Side-chain edits in a minibinder against a MafI family immunity protein

The target was a MafI family immunity protein from Gammaproteobacteria.

Target sequence: MDILKINYISEADVTLFDIRLSESEVIIYADCLNYVLSHLSDEQIYEKTECSNQKELSHYLEDLKTLIKSMEHKSYLPDRYKDL

Starting binder: MEEVMRDLRRRLERLVGPRGREEVAALVAATDRFAREIERARRFGEGLAEAREAKRKWWFAHGQVARLLPPSKHDRLFAIVMEAMGRAGEVLTS

Computed backbone of the complex, before any changes:
Amino acid sequence: MDILKINYISEADVTLFDIRLSESEVIIYADCLNYVLSHLSDEQIYEKTECSNQKELSHYLEDLKTLIKSMEHKSYLPDRYKDL
Amino acid sequence: MEEVMRDLRRRLERLVGPRGREEVAALVAATDRFAREIERARRFGEGLAEAREAKRKWWFAHGQVARLLPPSKHDRLFAIVMEAMGRAGEVLTS
């Protein structure tokens, strides 16, 4: 991961990060979210993460899958993602 | 505050179209809540946990709208929302 820019937005009291990720990092993060969704209940997700339940956490996984789906060259994707 | 949020809703509905009406409504409500929570936290030094939760929900709602748009429109979405946050802050501090 490369950090390109760190921006504090005072109007919203929020920090935004402009970062560069490779497809390898995106796949790793998607694998991690898949594992959590496959093994943790709604109650465990609420206890252990910032997300309230599986449904909310699954939206973050869908964002990563959208990035994988947008890849121009998919020949090296693991089989679990080749149908995106 | 009603005027600020009404204008925010109108601009977001124009950007996204009718297919995103539910997502736009959620973002408007989350923006209203977040603007109030950060101002209360700034003014009185209390409710920091509530402000943190409101920030998280606000950014989640922002992401639900953003996924309805091509990446080329994400800067415009952000600008609309930040302008509304700024106007809300002015109203709440006046």

All structures here were modeled, so every effect on binding is a prediction rather than a measurement.

1. With R56H, the binder was predicted to bind about as well as the starting design, which remained the baseline. In binder helix 3, Arg56 had rested against target Glu50, hydrogen-bonded to its backbone and formed a salt bridge with target Glu56. Histidine preserved the Glu50 contacts and replaced the bridge with a hydrogen bond, while binder Lys57 gained a hydrogen bond to target Ser52. A polar side chain could apparently stand in for the charged one.

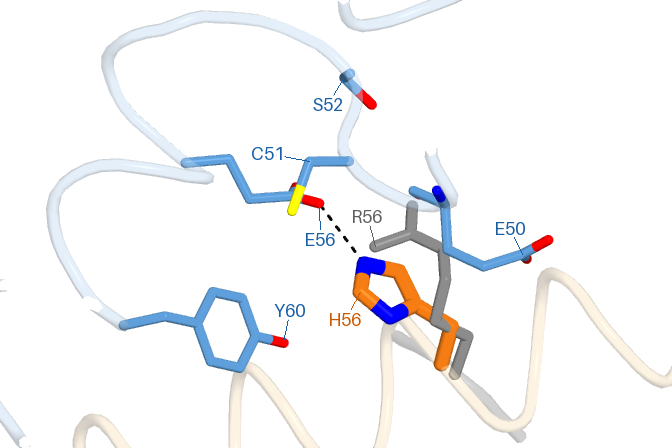
R56H near target Glu50, Ser52 and Glu56, with the old side chain gray, the new one orange and target residues blue. The close-ups each come from a single predicted structure, whose polar contacts are dashed; some don't hold up in repeat predictions, and the text doesn't count them.

2. The computed outcome of R56E, R67V and G86A together was a large loss of binding, and the model could not place the binder reliably. R56E put a negative charge where arginine had faced target Glu50 and Glu56, and R67V removed the side chain that had engaged target His59 and Asp63. Either could have hurt, but their effects could not be separated from each other or from that of G86A.

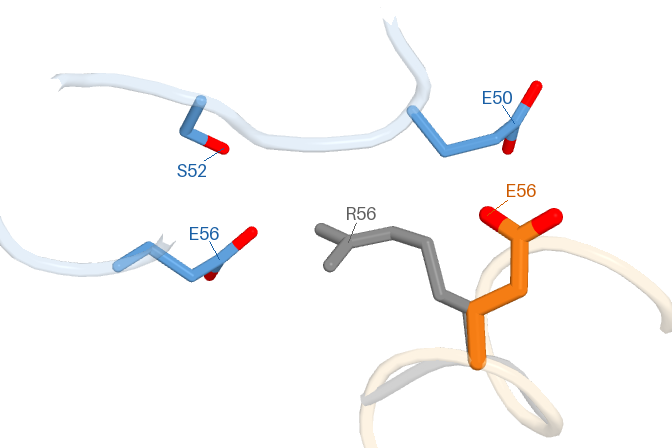
R56E, with the variant laid onto the baseline's pose, beside target Glu50, Ser52 and Glu56.

3. The I38L variant showed far better predicted binding and became the baseline. Ile38, in binder helix 2, had touched target Ala12, whereas leucine lay against both Ala12 and Asp13. These side chains are equal in size but branch at different carbons, so the gain probably came from a closer fit to this stretch of the target.

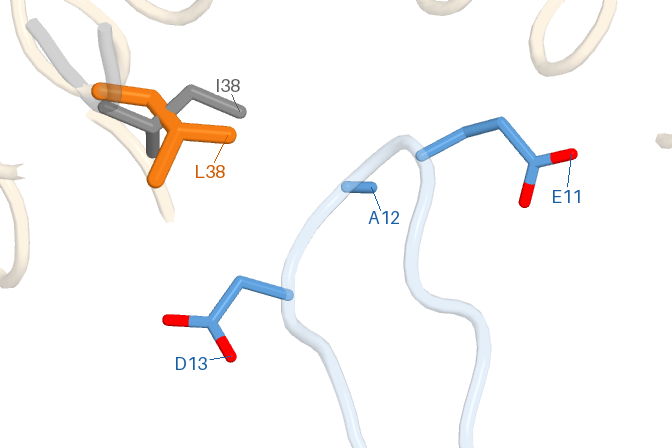
I38L beside target Glu11, Ala12 and Asp13.

4. R52N seemed to leave modeled affinity where it was, and the edit was not kept. Arg52, in binder helix 3, had formed a salt bridge with target Glu50, while the shorter, neutral asparagine made no lasting contact. The bridge apparently contributed little, as is common when charged groups can interact with water instead.

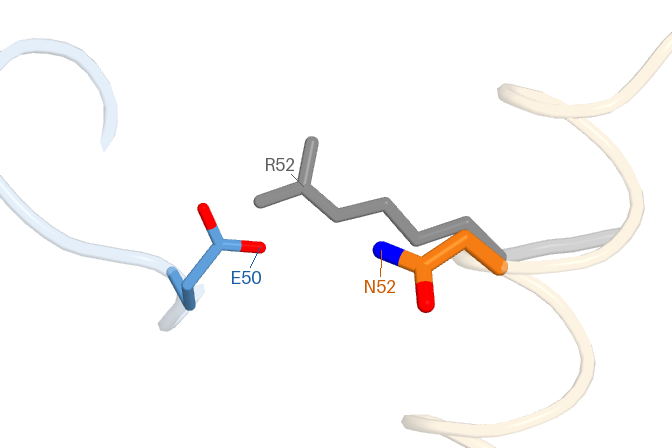
R52N and target Glu50.

5. In the presence of R42S, M85L and G86Y, predicted binding was greatly diminished, and no dependable bound arrangement emerged. In the baseline, binder Arg42 had hydrogen-bonded to the backbone of target Ser10, binder Met85 had covered target Glu11 and Ala12, and binder Gly86 had just grazed that Glu11. Serine may have been too short or tyrosine too bulky, but no single edit could be blamed.

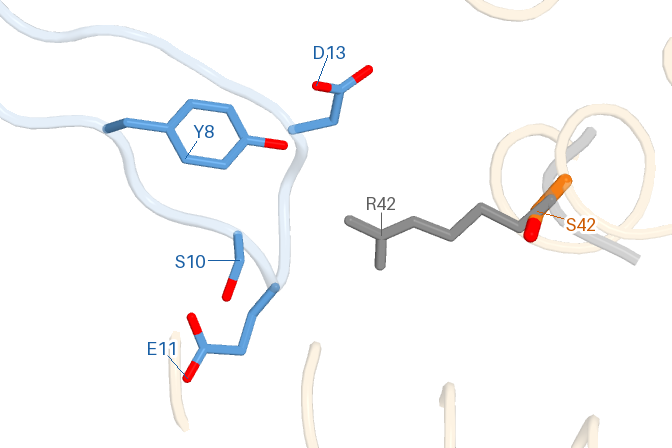
R42S with target Tyr8, Ser10, Glu11 and Asp13.

6. For computed binding to the target, R52H was inconsequential, so the baseline kept Arg52. Histidine made a hydrogen bond to target Glu50 in place of the salt bridge. Together with the asparagine result, this suggested that binder position 52 did not need a full positive charge.

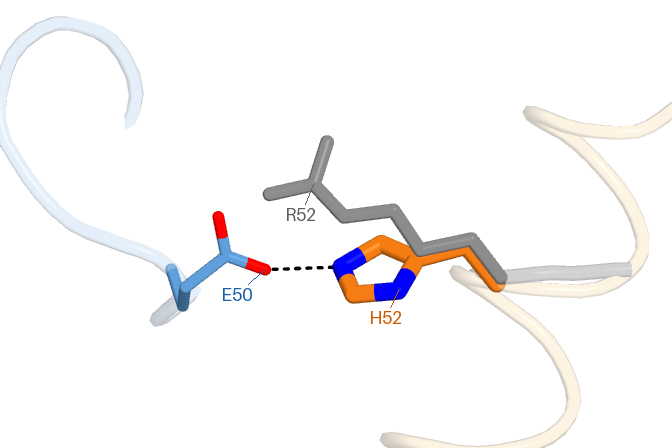
R52H and target Glu50.

7. As for W58Y, the binder ended up with worse predicted binding, and tryptophan stayed. Trp58, in binder helix 3, had lain across target Ala12 and Val14, whereas tyrosine held no stable contact. Binder Lys55 also slipped off Val14. Binder Trp59 picked up that valine and binder Arg56 gained a hydrogen bond to target Ser52, but these shifts apparently could not replace the broad indole ring.

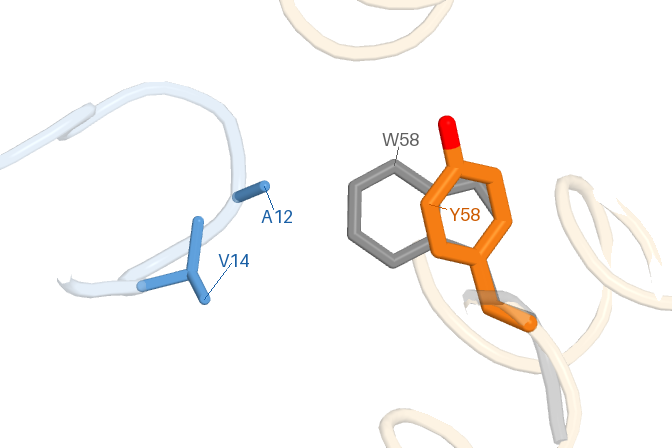
W58Y beside target Ala12 and Val14.

8. The outcome of L38H, R52A and R67M for modeled engagement was a heavy loss, with the binder's placement left uncertain. The design put a polar ring where leucine had fitted against target Ala12 and Asp13, and removed the charges that had paired with target Glu50 and Asp63. Since binder position 52 had tolerated other edits, L38H and R67M were the likelier causes, though neither was tested alone.

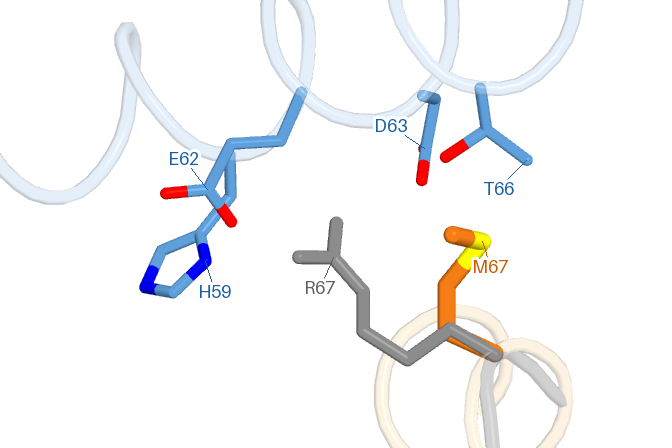
R67M, with the variant laid onto the baseline's pose, near target His59, Glu62, Asp63 and Thr66.

9. The F34H variant showed better computed binding, and the edit joined I38L in the baseline. Phe34, in binder helix 2, had simply leaned on target Ala12. Histidine hydrogen-bonded to that residue's backbone, and binder Arg42 gained a hydrogen bond to target Tyr8. Even a nonpolar loop residue offers polar backbone groups, and a ring able to satisfy one probably suited this spot better.

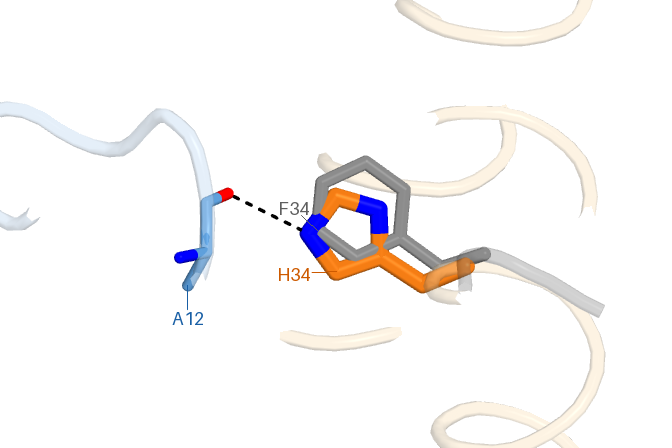
F34H next to target Ala12.

10. W58Y, M85F and G86A together seemed to leave predicted affinity lower, and none was carried forward. In binder helix 4, Phe85 covered target Glu11 and Ala12 as methionine had, and Ala86 only brushed Glu11, like glycine before it. Binder Tyr58 again lacked tryptophan's contacts with target Ala12 and Val14. Because W58Y had been harmful alone, it plausibly explained this loss too.

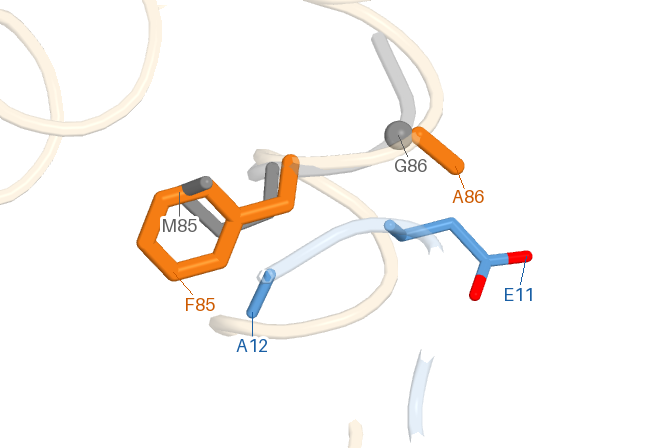
M85F and G86A beside target Glu11 and Ala12.

11. In the presence of K55N, modeled binding appeared sharply diminished. Lys55, in binder helix 3, had formed a salt bridge with target Asp13, hydrogen-bonded to its backbone and rested on target Val14. Asparagine hydrogen-bonded to the backbone of target Ala12 and Asp13 but supplied neither the bridge nor the packing. Lysine's charge, its long aliphatic stem or both probably mattered, and it was retained.

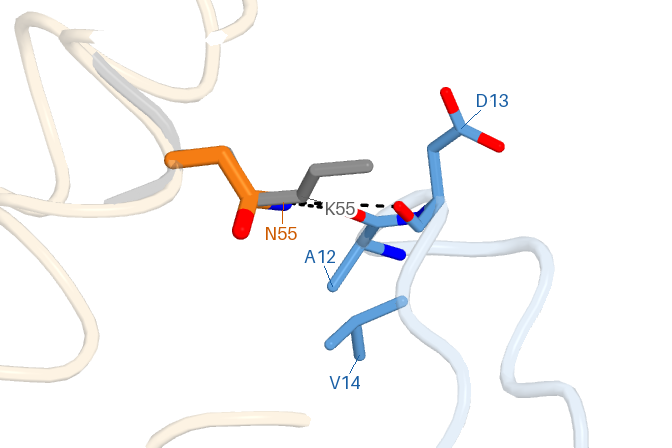
K55N with target Ala12, Asp13 and Val14.

12. For predicted binding, the combination of E39T, Q64L and M82L was beneficial, and this design became the baseline. Binder position 39 had no persistent target contact before or after. Binder Leu64 gave up glutamine's hydrogen bond to target His59 but still lay against the ring, which binder Arg67 now also pressed against. In binder helix 4, Leu82 settled onto target Ile9, which methionine had only skimmed in the previous baseline. Better nonpolar packing was a reasonable explanation, although no edit could be credited individually.

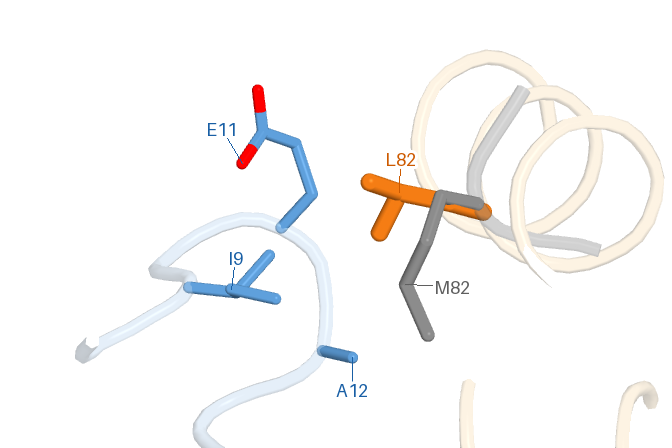
M82L near target Ile9, Glu11 and Ala12.

13. As for R67K, the binder was expected to bind about as well as before, and arginine stayed. Lysine, in binder helix 3, kept the salt bridge to target Asp63 and a hydrogen bond to target His59, but lost the packing against that histidine and the bond to its backbone. A long, positively charged side chain appeared to be enough here.

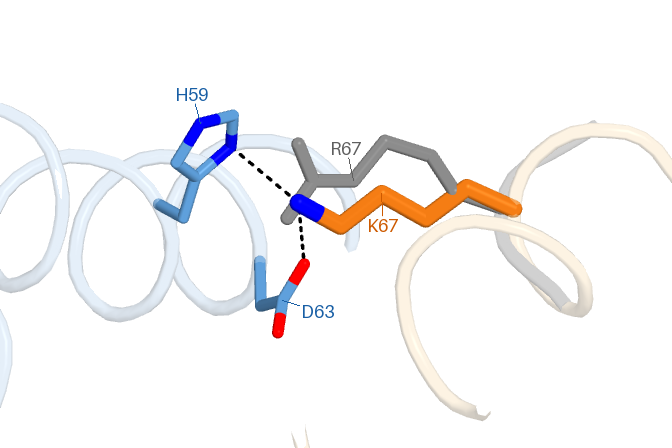
R67K with target His59 and Asp63.

14. The modeled outcome of W58K was a large loss of binding. Lysine did not maintain tryptophan's contacts with target Ala12 and Val14, and binder His34 went from hydrogen-bonding the Ala12 backbone to merely touching that residue. Binder Trp59 again took up contact with Val14 without rescuing the design. As with tyrosine, the likely problem was the missing expanse of nonpolar surface.

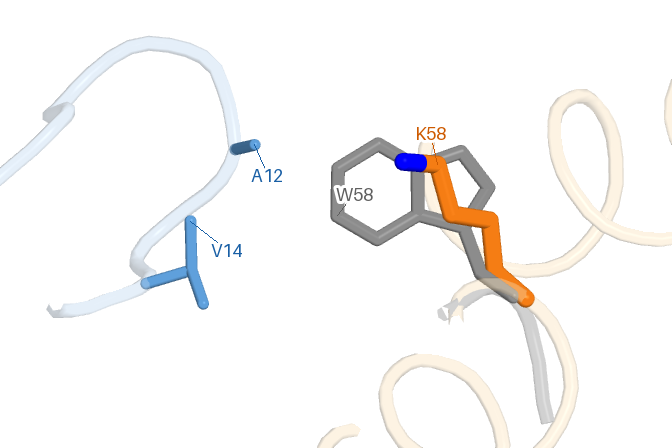
W58K beside target Ala12 and Val14.

15. The variant carrying R56N, W58I and R67S showed far poorer predicted binding, and its complex was too uncertain for new contacts to be read. These edits shortened helix 3 side chains that had reached target Glu50 and Glu56, Ala12 and Val14, and His59 and Asp63, respectively. The loss was consistent with the other replacements of binder Trp58, but removing the arginines may also have contributed.

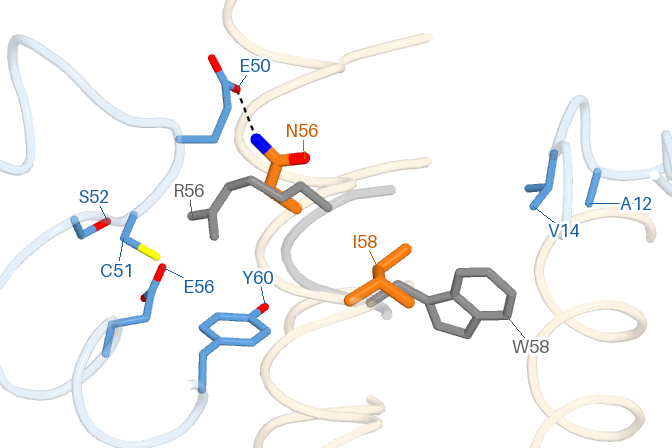
R56N and W58I with target Ala12, Val14, Glu50 and Glu56.

16. H34V seemed to leave computed affinity much lower, so histidine was kept. The hydrogen bond to the backbone of target Ala12 disappeared, and valine found no consistent contact of its own. Binder Arg42 also lost its bond to target Tyr8, and binder Lys55 and Trp58 came off target Val14, although binder Leu82 gained contact with target Glu11. Valine was probably too short to reach the loop and support the neighboring interactions.

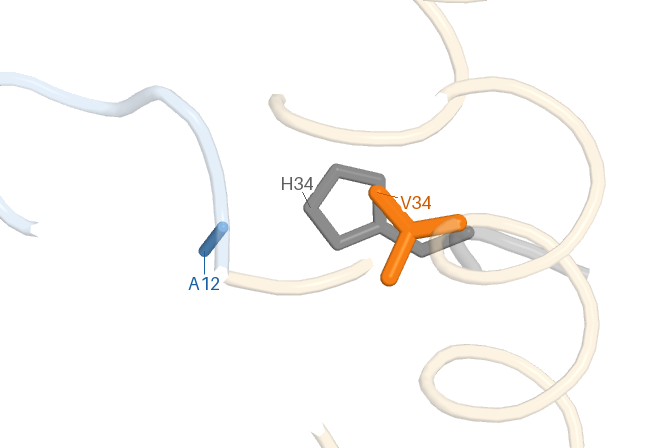
H34V next to target Ala12.

17. In the presence of L64G, predicted binding appeared unaffected, and the baseline stood. Glycine lost leucine's contact with target His59, and binder Arg67 lost its hydrogen bonds to that histidine. Meanwhile, binder Arg56 gained a hydrogen bond to target Ser52, and binder Glu53 no longer sat close to the like charge of target Glu50. These changes may have offset each other, but the contacts did not clearly explain the result.

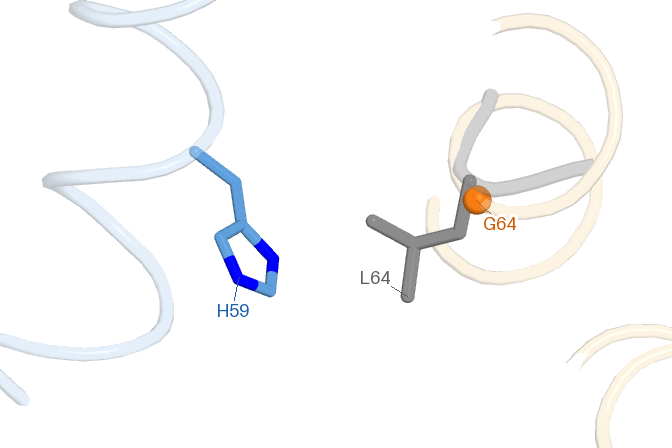
L64G and target His59.

The best overall was design 12, which carried F34H, I38L, E39T, Q64L and M82L. It was predicted to bind far better than the starting design, and its interface was modeled with confidence.

Final binder: MEEVMRDLRRRLERLVGPRGREEVAALVAATDRHARELTRARRFGEGLAEAREAKRKWWFAHGLVARLLPPSKHDRLFAIVLEAMGRAGEVLTS

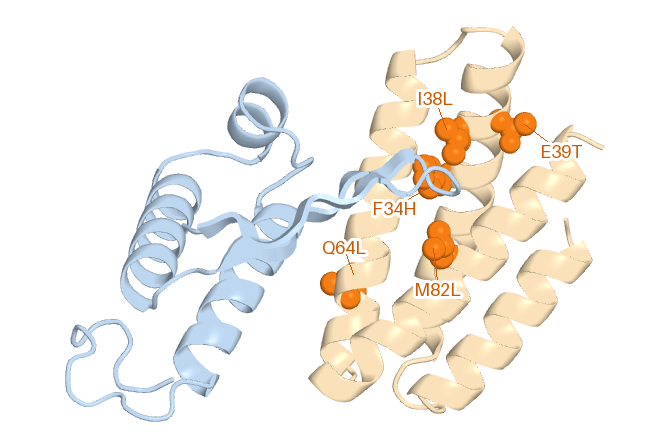
The whole final complex, with the target pale blue, the binder pale orange and the side chains that differ from the start shown as orange spheres.

For this target, the predictions favor a close fit around its Ala12, Asp13 and Val14. On the binder, that means histidine at 34 to hydrogen-bond to the loop backbone, leucine rather than isoleucine at 38, lysine at 55 for both charge and packing, and tryptophan at 58 for its broad ring. Valine at 34, asparagine at 55, and tyrosine or lysine at 58 are best avoided, since each weakened predicted binding on its own.

Toward the target's acidic residues, the models favor arginine or histidine at binder position 56, facing target Glu50 and Glu56, and arginine or lysine at 67, facing target His59 and Asp63. Every design without a positive charge at 67 fared far worse, as did the one with glutamate at 56, though all carried other edits. Binder positions 52 and 64 were more forgiving.

The remaining modeled packing comes from binder Trp59 and Phe78 on target Leu16, binder Phe78 and Leu82 on target Ile9, binder Met85 on target Glu11 and Ala12, and binder Phe60 on target Glu56, His59 and Tyr60. Binder Arg42 adds hydrogen bonds to target Tyr8 and Ser10. None of these binder positions was edited alone, so keeping arginine at 42 and nonpolar side chains at the others rests mainly on the predicted structure.